# Shaping a minibinder against a folate-pathway enzyme

The surface covered by this binder was a spread of loops around a few strands, with exposed aromatic and aliphatic side chains lying among arginines and aspartates. It belongs to 2-amino-4-hydroxy-6-hydroxymethyldihydropteridine diphosphokinase from Propionibacteriaceae, an enzyme of folate synthesis.

The target sequence: MNGAARPGAGANGASDDPGAGRHVVLSMGSNLGDRRAALRAGVDDLAATPGIAHVRVSSVYLTEPVGVVGQDDFLNIVVTADTVLEPLALLERANAVEAAHGRRRDPRVPHGPRTLDIDLVVVEGLTSATRRLRLPHPRAHERAFVLVPWAELEPRAVLPQGRILDLLDGMDASGVVRTDPPIHPRRGE

The starting design, a helical minibinder of 89 residues: MEELRELVRELYAADPELFDGVTSEQEFLLFLQELLRKPERATKYAPGITAEEVRESAARILEQIAEEGDLEGYYQVFEEAADEAEAAQ

The two are predicted to dock like this:
């Protein structure tokens, strides 16, 4: 069952939304300031979104941005969930989460807002072909920073280009290093 | 940042598919690095700009990002320029 990209459906004894629409895979990244705090905020906001359920989060991975550019390394995670949101509504929600946590930069504030990127990688059973919403994400099959964390959660997942473990075997993933355990969504007290 | 706008305009007019999936800062950096590594792929249909000009422009933009430390600002310009080029299509 873990090959279906869902955590064992009977593991909790009950599912609060057994017909919860479509399985989704998202990639999150941050490369500025307190990067873990940005990822934490993004995970919490997505998990609190009505219509998103069964959120699972990978470990945190440190990814070099090609080494020679002089940018800080990225922290990357993959988040999986089930959603009843339409794909465009999910994209709009992801964009709103990004805006809330990544674009309010004030250079006079020493600990200003952090950059947060959220990409939709797959939405179960759907394809889309616009520049801003292409599903499956057209570059995911060649990105170790997507495939490594995704394989942690769903080692049997597939893309049109092949099984993600096979894709990983064919690429250099040495620049993607696990640094922290998963960021679990905070409980909704 | 004017150089980035001009580069995007030239490349988008020639081949909009180059921009597919470039929807994050991480993908934007990879986009620029691919232009540096294989500029001829971006100019296949672009008679107004040579592969050497693309490579040199990408190199300067990457250097500017590193010097200024403003990846977010450069990505915003990239997005704006791509949106403008798409609308002009």
């Amino acid at each position: 069952m873990n090959g279906a990209a869902r955590p064992g459906a009977g593991a909790n004894g009950a599912s609060d939304d057994p017909g919860a629409g479509r399985h989704v895979v998202l990639s999150m990244g941050s490369n500025l300031g307190d990067r873990r705090a940005a990822l934490r905020a993004g995970v919490d906001d997505l998990a609190a979104t009505p219509g998103i359920a069964h959120v699972r989060v990978s470990s945190v991975y440190l990814t070099e941005p090609v080494g020679v550019v002089g940018q800080d390394d990225f922290l990357n995670i993959v988040v999986t969930a089930d959603t009843v949101l339409e794909p465009l509504a999910l994209l709009e929600r992801a964009n709103a989460v990004e805006a809330a946590h990544g674009r309010r930069r004030d250079p006079r504030v020493p600990h200003g807002p952090r950059t947060l990127d959220i990409d939709l990688v797959v939405v179960e059973g759907l394809t889309s072909a616009t520049r801003r919403l292409r599903l499956p994400h057209p570059r995911a099959h060649e990105r170790a920073f997507v495939l490594v964390p995704w394989a942690e959660l769903e080692p049997r997942a597939v893309l049109p280009q092949g099984r993600i473990l096979d894709l990983l075997d064919g690429m250099d993933a040495s620049g993607v290093v696990r640094t922290d355990p998963p960021i679990h969504p905070r409980r909704g007290e | 940042m004017e150089e980035l706008r001009e580069l995007v305009r030239e490349l988008y007019a020639a081949d909009p598919e180059l921009f597919d999936g470039v929807t994050s800062e991480q993908e934007f950096l990879l986009f620029l690095q691919e232009l540096l590594r294989k500029p001829e792929r971006a100019t296949k249909y672009a008679p107004g700009i040579t592969a050497e000009e693309v490579r040199e422009s990408a190199a300067r933009i990457l250097e500017q990002i590193a010097e200024e430390g403003d990846l977010e600002g450069y990505y915003q310009v990239f997005e704006e320029a791509a949106d403008e080029a798409e609308a002009a299509q």

Every structure and outcome here was computed, so the scores are a model's predictions of binding rather than measurements.

At the start, the binder's loop from Leu18 to Ser24 ran along the target's Asp117, Asp119, Arg134, His137 and Arg139. Helix 2 lay across the target's Val66, Phe74, Arg143 and Phe145, while acidic residues on helix 5 paired with its Arg131 and Arg132. Each variant carried one or two binder mutations, made on the best design so far, which we will call the current lead.

## Glu27 to Leu and Asp83 to Tyr

Changing Glu27 to Leu and Asp83 to Tyr gave a variant that scored below the starting design. Glu27, in helix 2, had formed a salt bridge with the target's Arg143, and Asp83, in helix 5, had paired with its Arg131 and Arg132. The model could not place the variant with confidence. Removing two acids facing arginines plausibly hurt, though their shares cannot be separated.

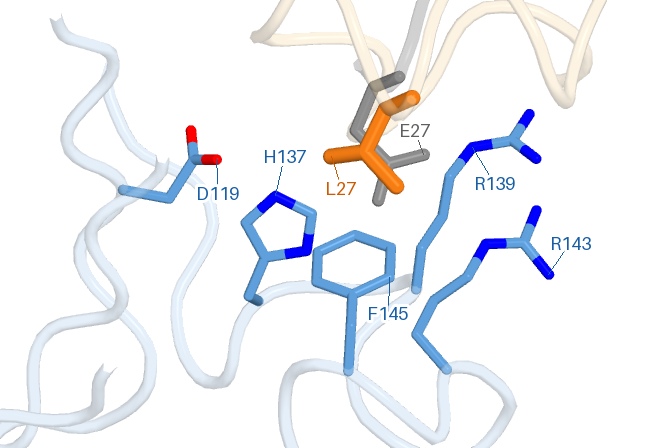
Glu27 to Leu near the target's Arg139 and Arg143, with the old side chain in gray, the new one in orange and target residues in blue. These views use one predicted model apiece and draw its polar contacts as dashes; the text goes by what most predictions agree on, which may be fewer bonds.

## Leu30 to Phe and Leu62 to Arg

With Leu30 to Phe and Leu62 to Arg, the design scored far above the start and became the current lead. In helix 2, Phe30 kept leucine's target neighbours, Val66, Arg143 and Phe145, perhaps filling the space between them better. In helix 4, where Leu62 had made no lasting contact, Arg62 lay along the target's Gly67 and Val68 and hydrogen-bonded to the Gly67 backbone. The binder's Leu29 also reached the target's Pro65, while helix 5 lost its salt bridges to Arg132. Either mutation, or both, could account for the gain.

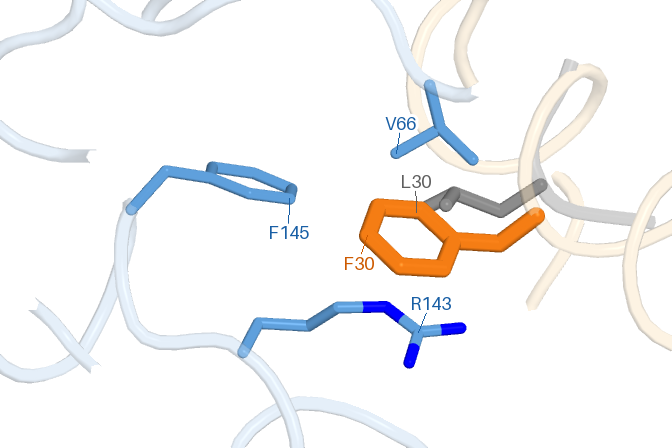
Leu30 to Phe among the target's Val66, Arg143 and Phe145.

## Leu29 to Arg

Leu29 to Arg scored far below the current lead. This helix 2 leucine had rested against the target's Pro65 and Phe74. Arginine kept Phe74, touched Gln71 and hydrogen-bonded to the backbone of Asp72, but lost Pro65. The new bond apparently could not replace a snug hydrophobic fit.

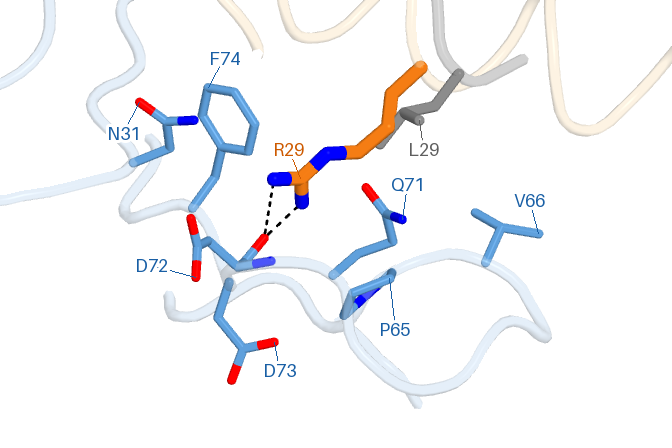
Leu29 to Arg with the target's Pro65, Gln71, Asp72 and Phe74.

## Gln76 to Leu

Gln76 to Leu, in helix 5, scored about level with the current lead and was not kept. Glutamine had only grazed the target's Arg105, whereas leucine settled against it. That extra contact seemed to count for little.

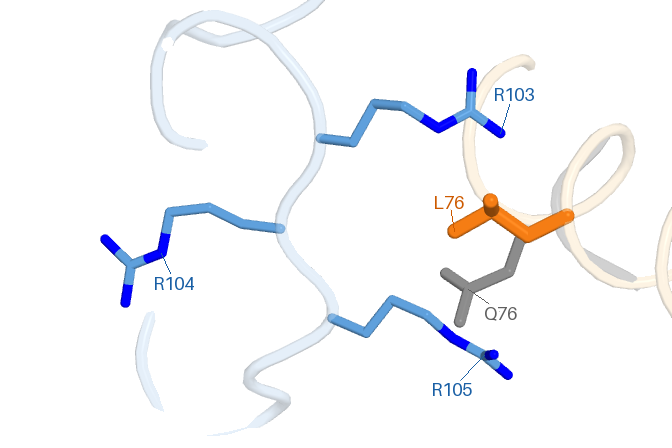
Gln76 to Leu beside the target's Arg103, Arg104 and Arg105.

## Glu27 to Ile and Gln76 to Asn

The pairing of Glu27 to Ile with Gln76 to Asn scored below the current lead. Glutamate had lain against the target's His137, Arg139 and Arg143, forming a salt bridge with the last. Isoleucine merely brushed its neighbours, and Asn76 held no contact. New interactions elsewhere, including a salt bridge from the binder's Glu34 to the target's Arg139, did not make up the difference. Both variants lacking Glu27 had now fallen short, suggesting that its charge mattered, although each carried a second mutation.

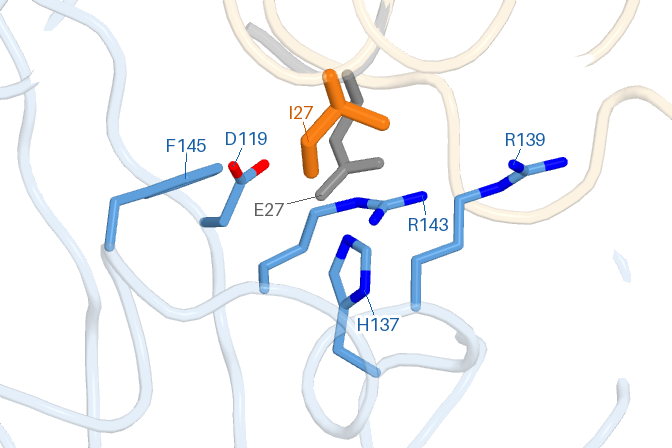
Glu27 to Ile near the target's His137, Arg139, Arg143 and Phe145.

## Phe30 to Asp

On its own, Phe30 to Asp put the score far below the current lead. The ring had sat among the target's Val66, Arg143 and Phe145, and with aspartate no reliable arrangement emerged. Despite the nearby arginine, this site appeared to need hydrophobic bulk more than an opposite charge.

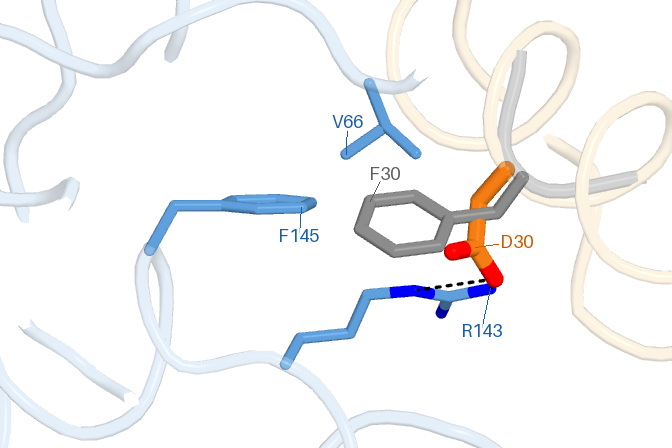
Phe30 to Asp among the target's Val66, Arg143 and Phe145.

## Leu29 to Phe and Glu79 to Ile

A variant combining Leu29 to Phe with Glu79 to Ile scored far below the current lead. Leu29 had touched the target's Pro65 and Phe74, and Glu79, in helix 5, had formed a salt bridge with its Arg103. The variant's placement was too uncertain to read new contacts. A ring may have been too bulky at position 29, but the lost charge could also have contributed.

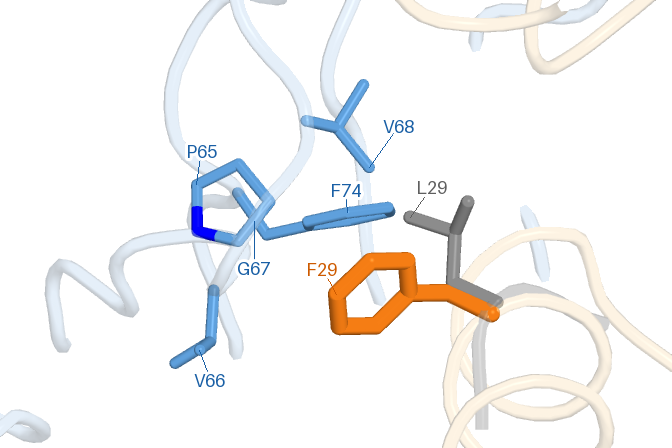
Leu29 to Phe near the target's Pro65, Val66 and Phe74.

## Phe30 to Leu and Gln76 to Glu

Phe30 to Leu, together with Gln76 to Glu, scored far below the current lead. Leucine kept the target's Arg143 and Phe145 but lost Val66, and the binder's Leu29 slipped off Pro65. Glu76 turned a glancing contact with the target's Arg105 into a salt bridge. Looser packing along helix 2 was a likely cause, though neither mutation was tested alone.

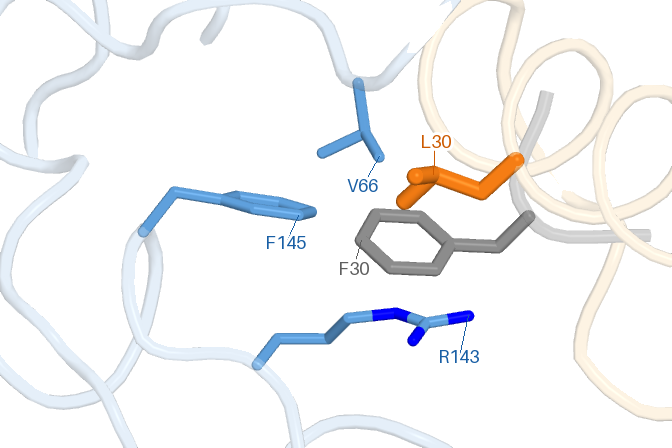
Phe30 to Leu with the target's Val66, Arg143 and Phe145.

## Tyr12 to Arg

The score hardly moved with Tyr12 to Arg, and the current lead stood. Tyrosine, in helix 1, had no persistent contact with the target. Arginine brought a positive charge near the target's Arg131, but any repulsion seemed mild at this edge of the interface.

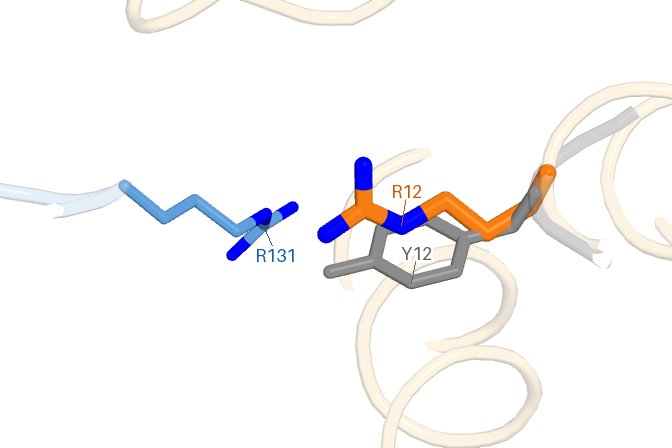
Tyr12 to Arg near the target's Arg131.

## Glu25 to Asn and Glu86 to Lys

Glu25 to Asn with Glu86 to Lys scored above the current lead and replaced it. At the start of helix 2, Glu25 had held its negative charge close to the target's Asp117. Asparagine kept the contact with Phe74 and the backbone hydrogen bond to Asp117, removed the like charge and added another hydrogen bond to that aspartate. In helix 5, Lys86 gave up a salt bridge with the target's Arg131 and only skimmed Arg132. The binder's Leu71 also gained a backbone hydrogen bond to the target's Gln71. Relief of repulsion was the natural explanation, but the two mutations were never separated.

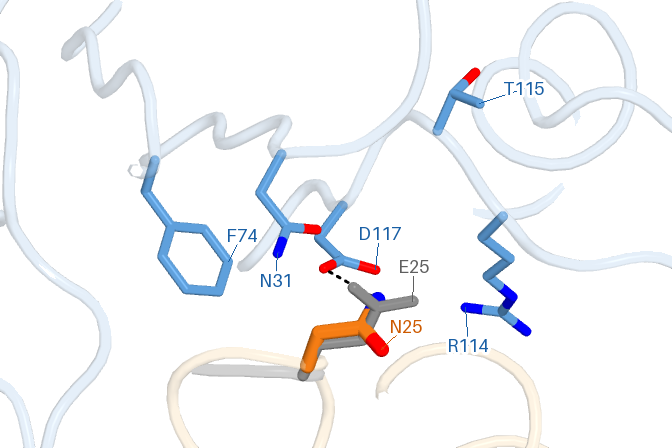
Glu25 to Asn beside the target's Phe74 and Asp117.

## Glu79 to Leu

Glu79 to Leu scored much the same as the current lead and was set aside. In this background, neither side chain held a contact with the target, which probably explained the indifference. A new hydrogen bond from the binder's Thr23 to the target's His137 made no evident difference.

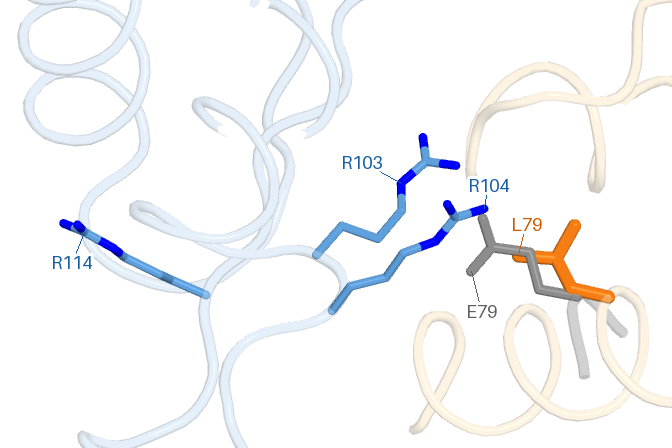
Glu79 to Leu near the target's Arg103, Arg104 and Arg114.

## Gly21 to Pro and Phe30 to Leu

Introducing Gly21 to Pro alongside Phe30 to Leu left the design scoring far below the current lead. The loop glycine had made a backbone hydrogen bond to the target's His137. Proline, which has no amide hydrogen, lost that bond and leaned on Pro138 and Arg139. Leu30 kept the ring's three neighbours, but the binder's Leu29 again lost the target's Pro65, and Asp20 and Glu27 lost contacts with Arg139. A few contacts formed elsewhere, yet a stiffened loop, a smaller residue 30, or both apparently outweighed them.

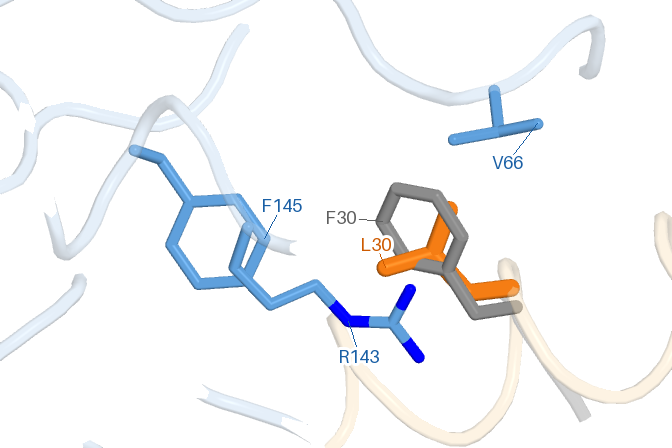
Phe30 to Leu alongside the target's Val66, Arg143 and Phe145.

## Glu72 to Gln

The single mutation Glu72 to Gln scored above the current lead and was carried forward. Glutamate had made no stable contact from this position in helix 5. Glutamine hydrogen-bonded to the target's Asn31 and nestled against Leu32 and Pro113. The binder's Thr23 and Tyr75 gained hydrogen bonds to the target's Arg114, and Gln76 reached Pro113. A neutral amide probably tolerated this partly hydrophobic spot better than a charge, letting the helix settle in.

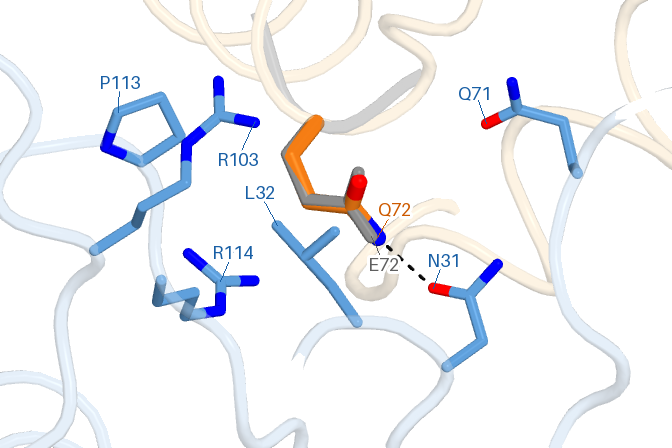
Glu72 to Gln with the target's Asn31, Leu32, Pro113 and Arg114.

## Ala66 to Met

Ala66 to Met, in helix 4, scored below the current lead. Alanine had just brushed the target's Val69, while methionine pressed against both Val68 and Val69. However, both hydrogen bonds to the target's Arg114 disappeared, as did the contact between the binder's Glu27 and the target's His137. The added bulk may have nudged the binder out of position.

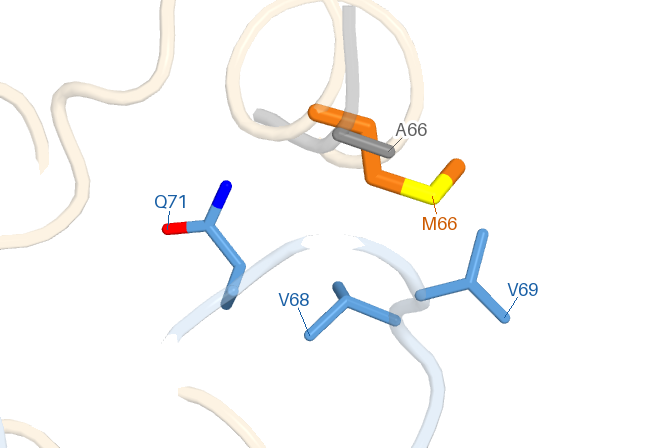
Ala66 to Met beside the target's Val68, Val69 and Gln71.

## Asp20 to Ala

With Asp20 to Ala, the variant scored on a par with the current lead, which was retained. This loop residue lost its salt bridge with the target's Arg134 but kept its backbone hydrogen bond to Arg139. The binder's Glu17 took over the salt bridge, perhaps compensating, although Thr23 lost its bond to the target's Arg114.

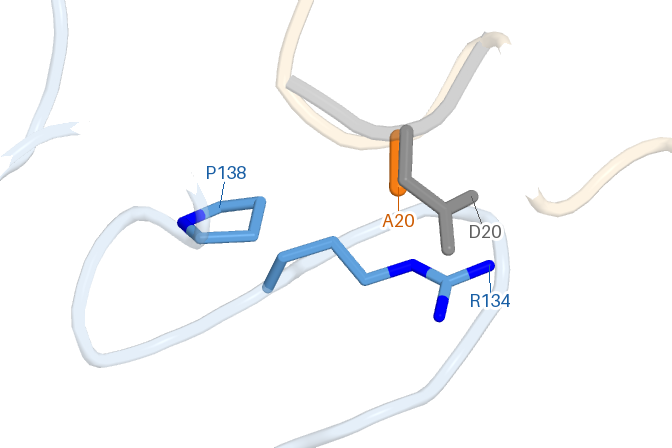
Asp20 to Ala near the target's Arg134 and Pro138.

## Ser24 to Asp and Leu71 to Arg

Together, Ser24 to Asp and Leu71 to Arg scored far below the current lead. The loop serine had sat against the target's Asp117. Leu71, in helix 5, had touched the target's Phe74 and Gln71, with a backbone hydrogen bond to the latter. The model found no dependable binding position for the variant. An acid beside Asp117 and a charge in place of a packed leucine were both plausible causes.

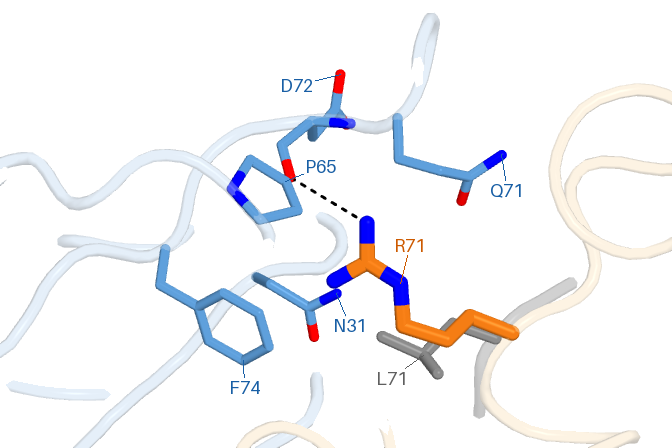
Leu71 to Arg near the target's Pro65, Gln71 and Phe74.

## What this target wants from a binder

The best design overall carried Glu25 to Asn, Leu30 to Phe, Leu62 to Arg, Glu72 to Gln and Glu86 to Lys. It scored far above the start, with a confidently predicted interface.

Its sequence: MEELRELVRELYAADPELFDGVTSNQEFLFFLQELLRKPERATKYAPGITAEEVRESAARIREQIAEEGDLQGYYQVFEEAADEAKAAQ

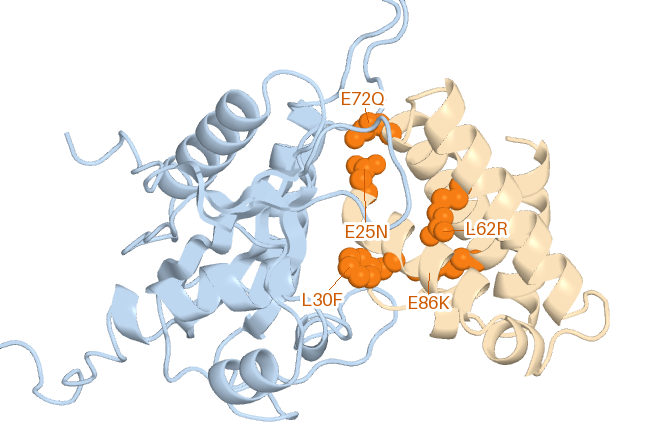
The whole final complex, with the target in pale blue, the binder in pale orange and the side chains that differ from the start as orange spheres.

The predictions favored a hydrophobic centre on helix 2, with an aromatic ring at position 30 among the target's Val66, Arg143 and Phe145, and leucine at 29 against Pro65 and Phe74. Gln26 and Leu71 also met the target's Phe74 in the modelled complex.

Around that centre, they favored a neutral amide at 72, facing the target's Asn31, Leu32 and Pro113. With less certainty, since these were changed only in pairs, they favored an amide at 25 beside Asp117, an acid at 27 for Arg143, arginine at 62 reaching the Gly67 backbone, and glycine at 21 bonding to His137. Binder positions 12, 20, 76 and 79 each tolerated a substitution.

The predictions disfavored arginine at 29, aspartate at 30 and extra bulk at 66, and probably also acids near the target's Asp117. Added contacts at the rim brought no predicted benefit when they came at the expense of the central packing or its surrounding hydrogen bonds.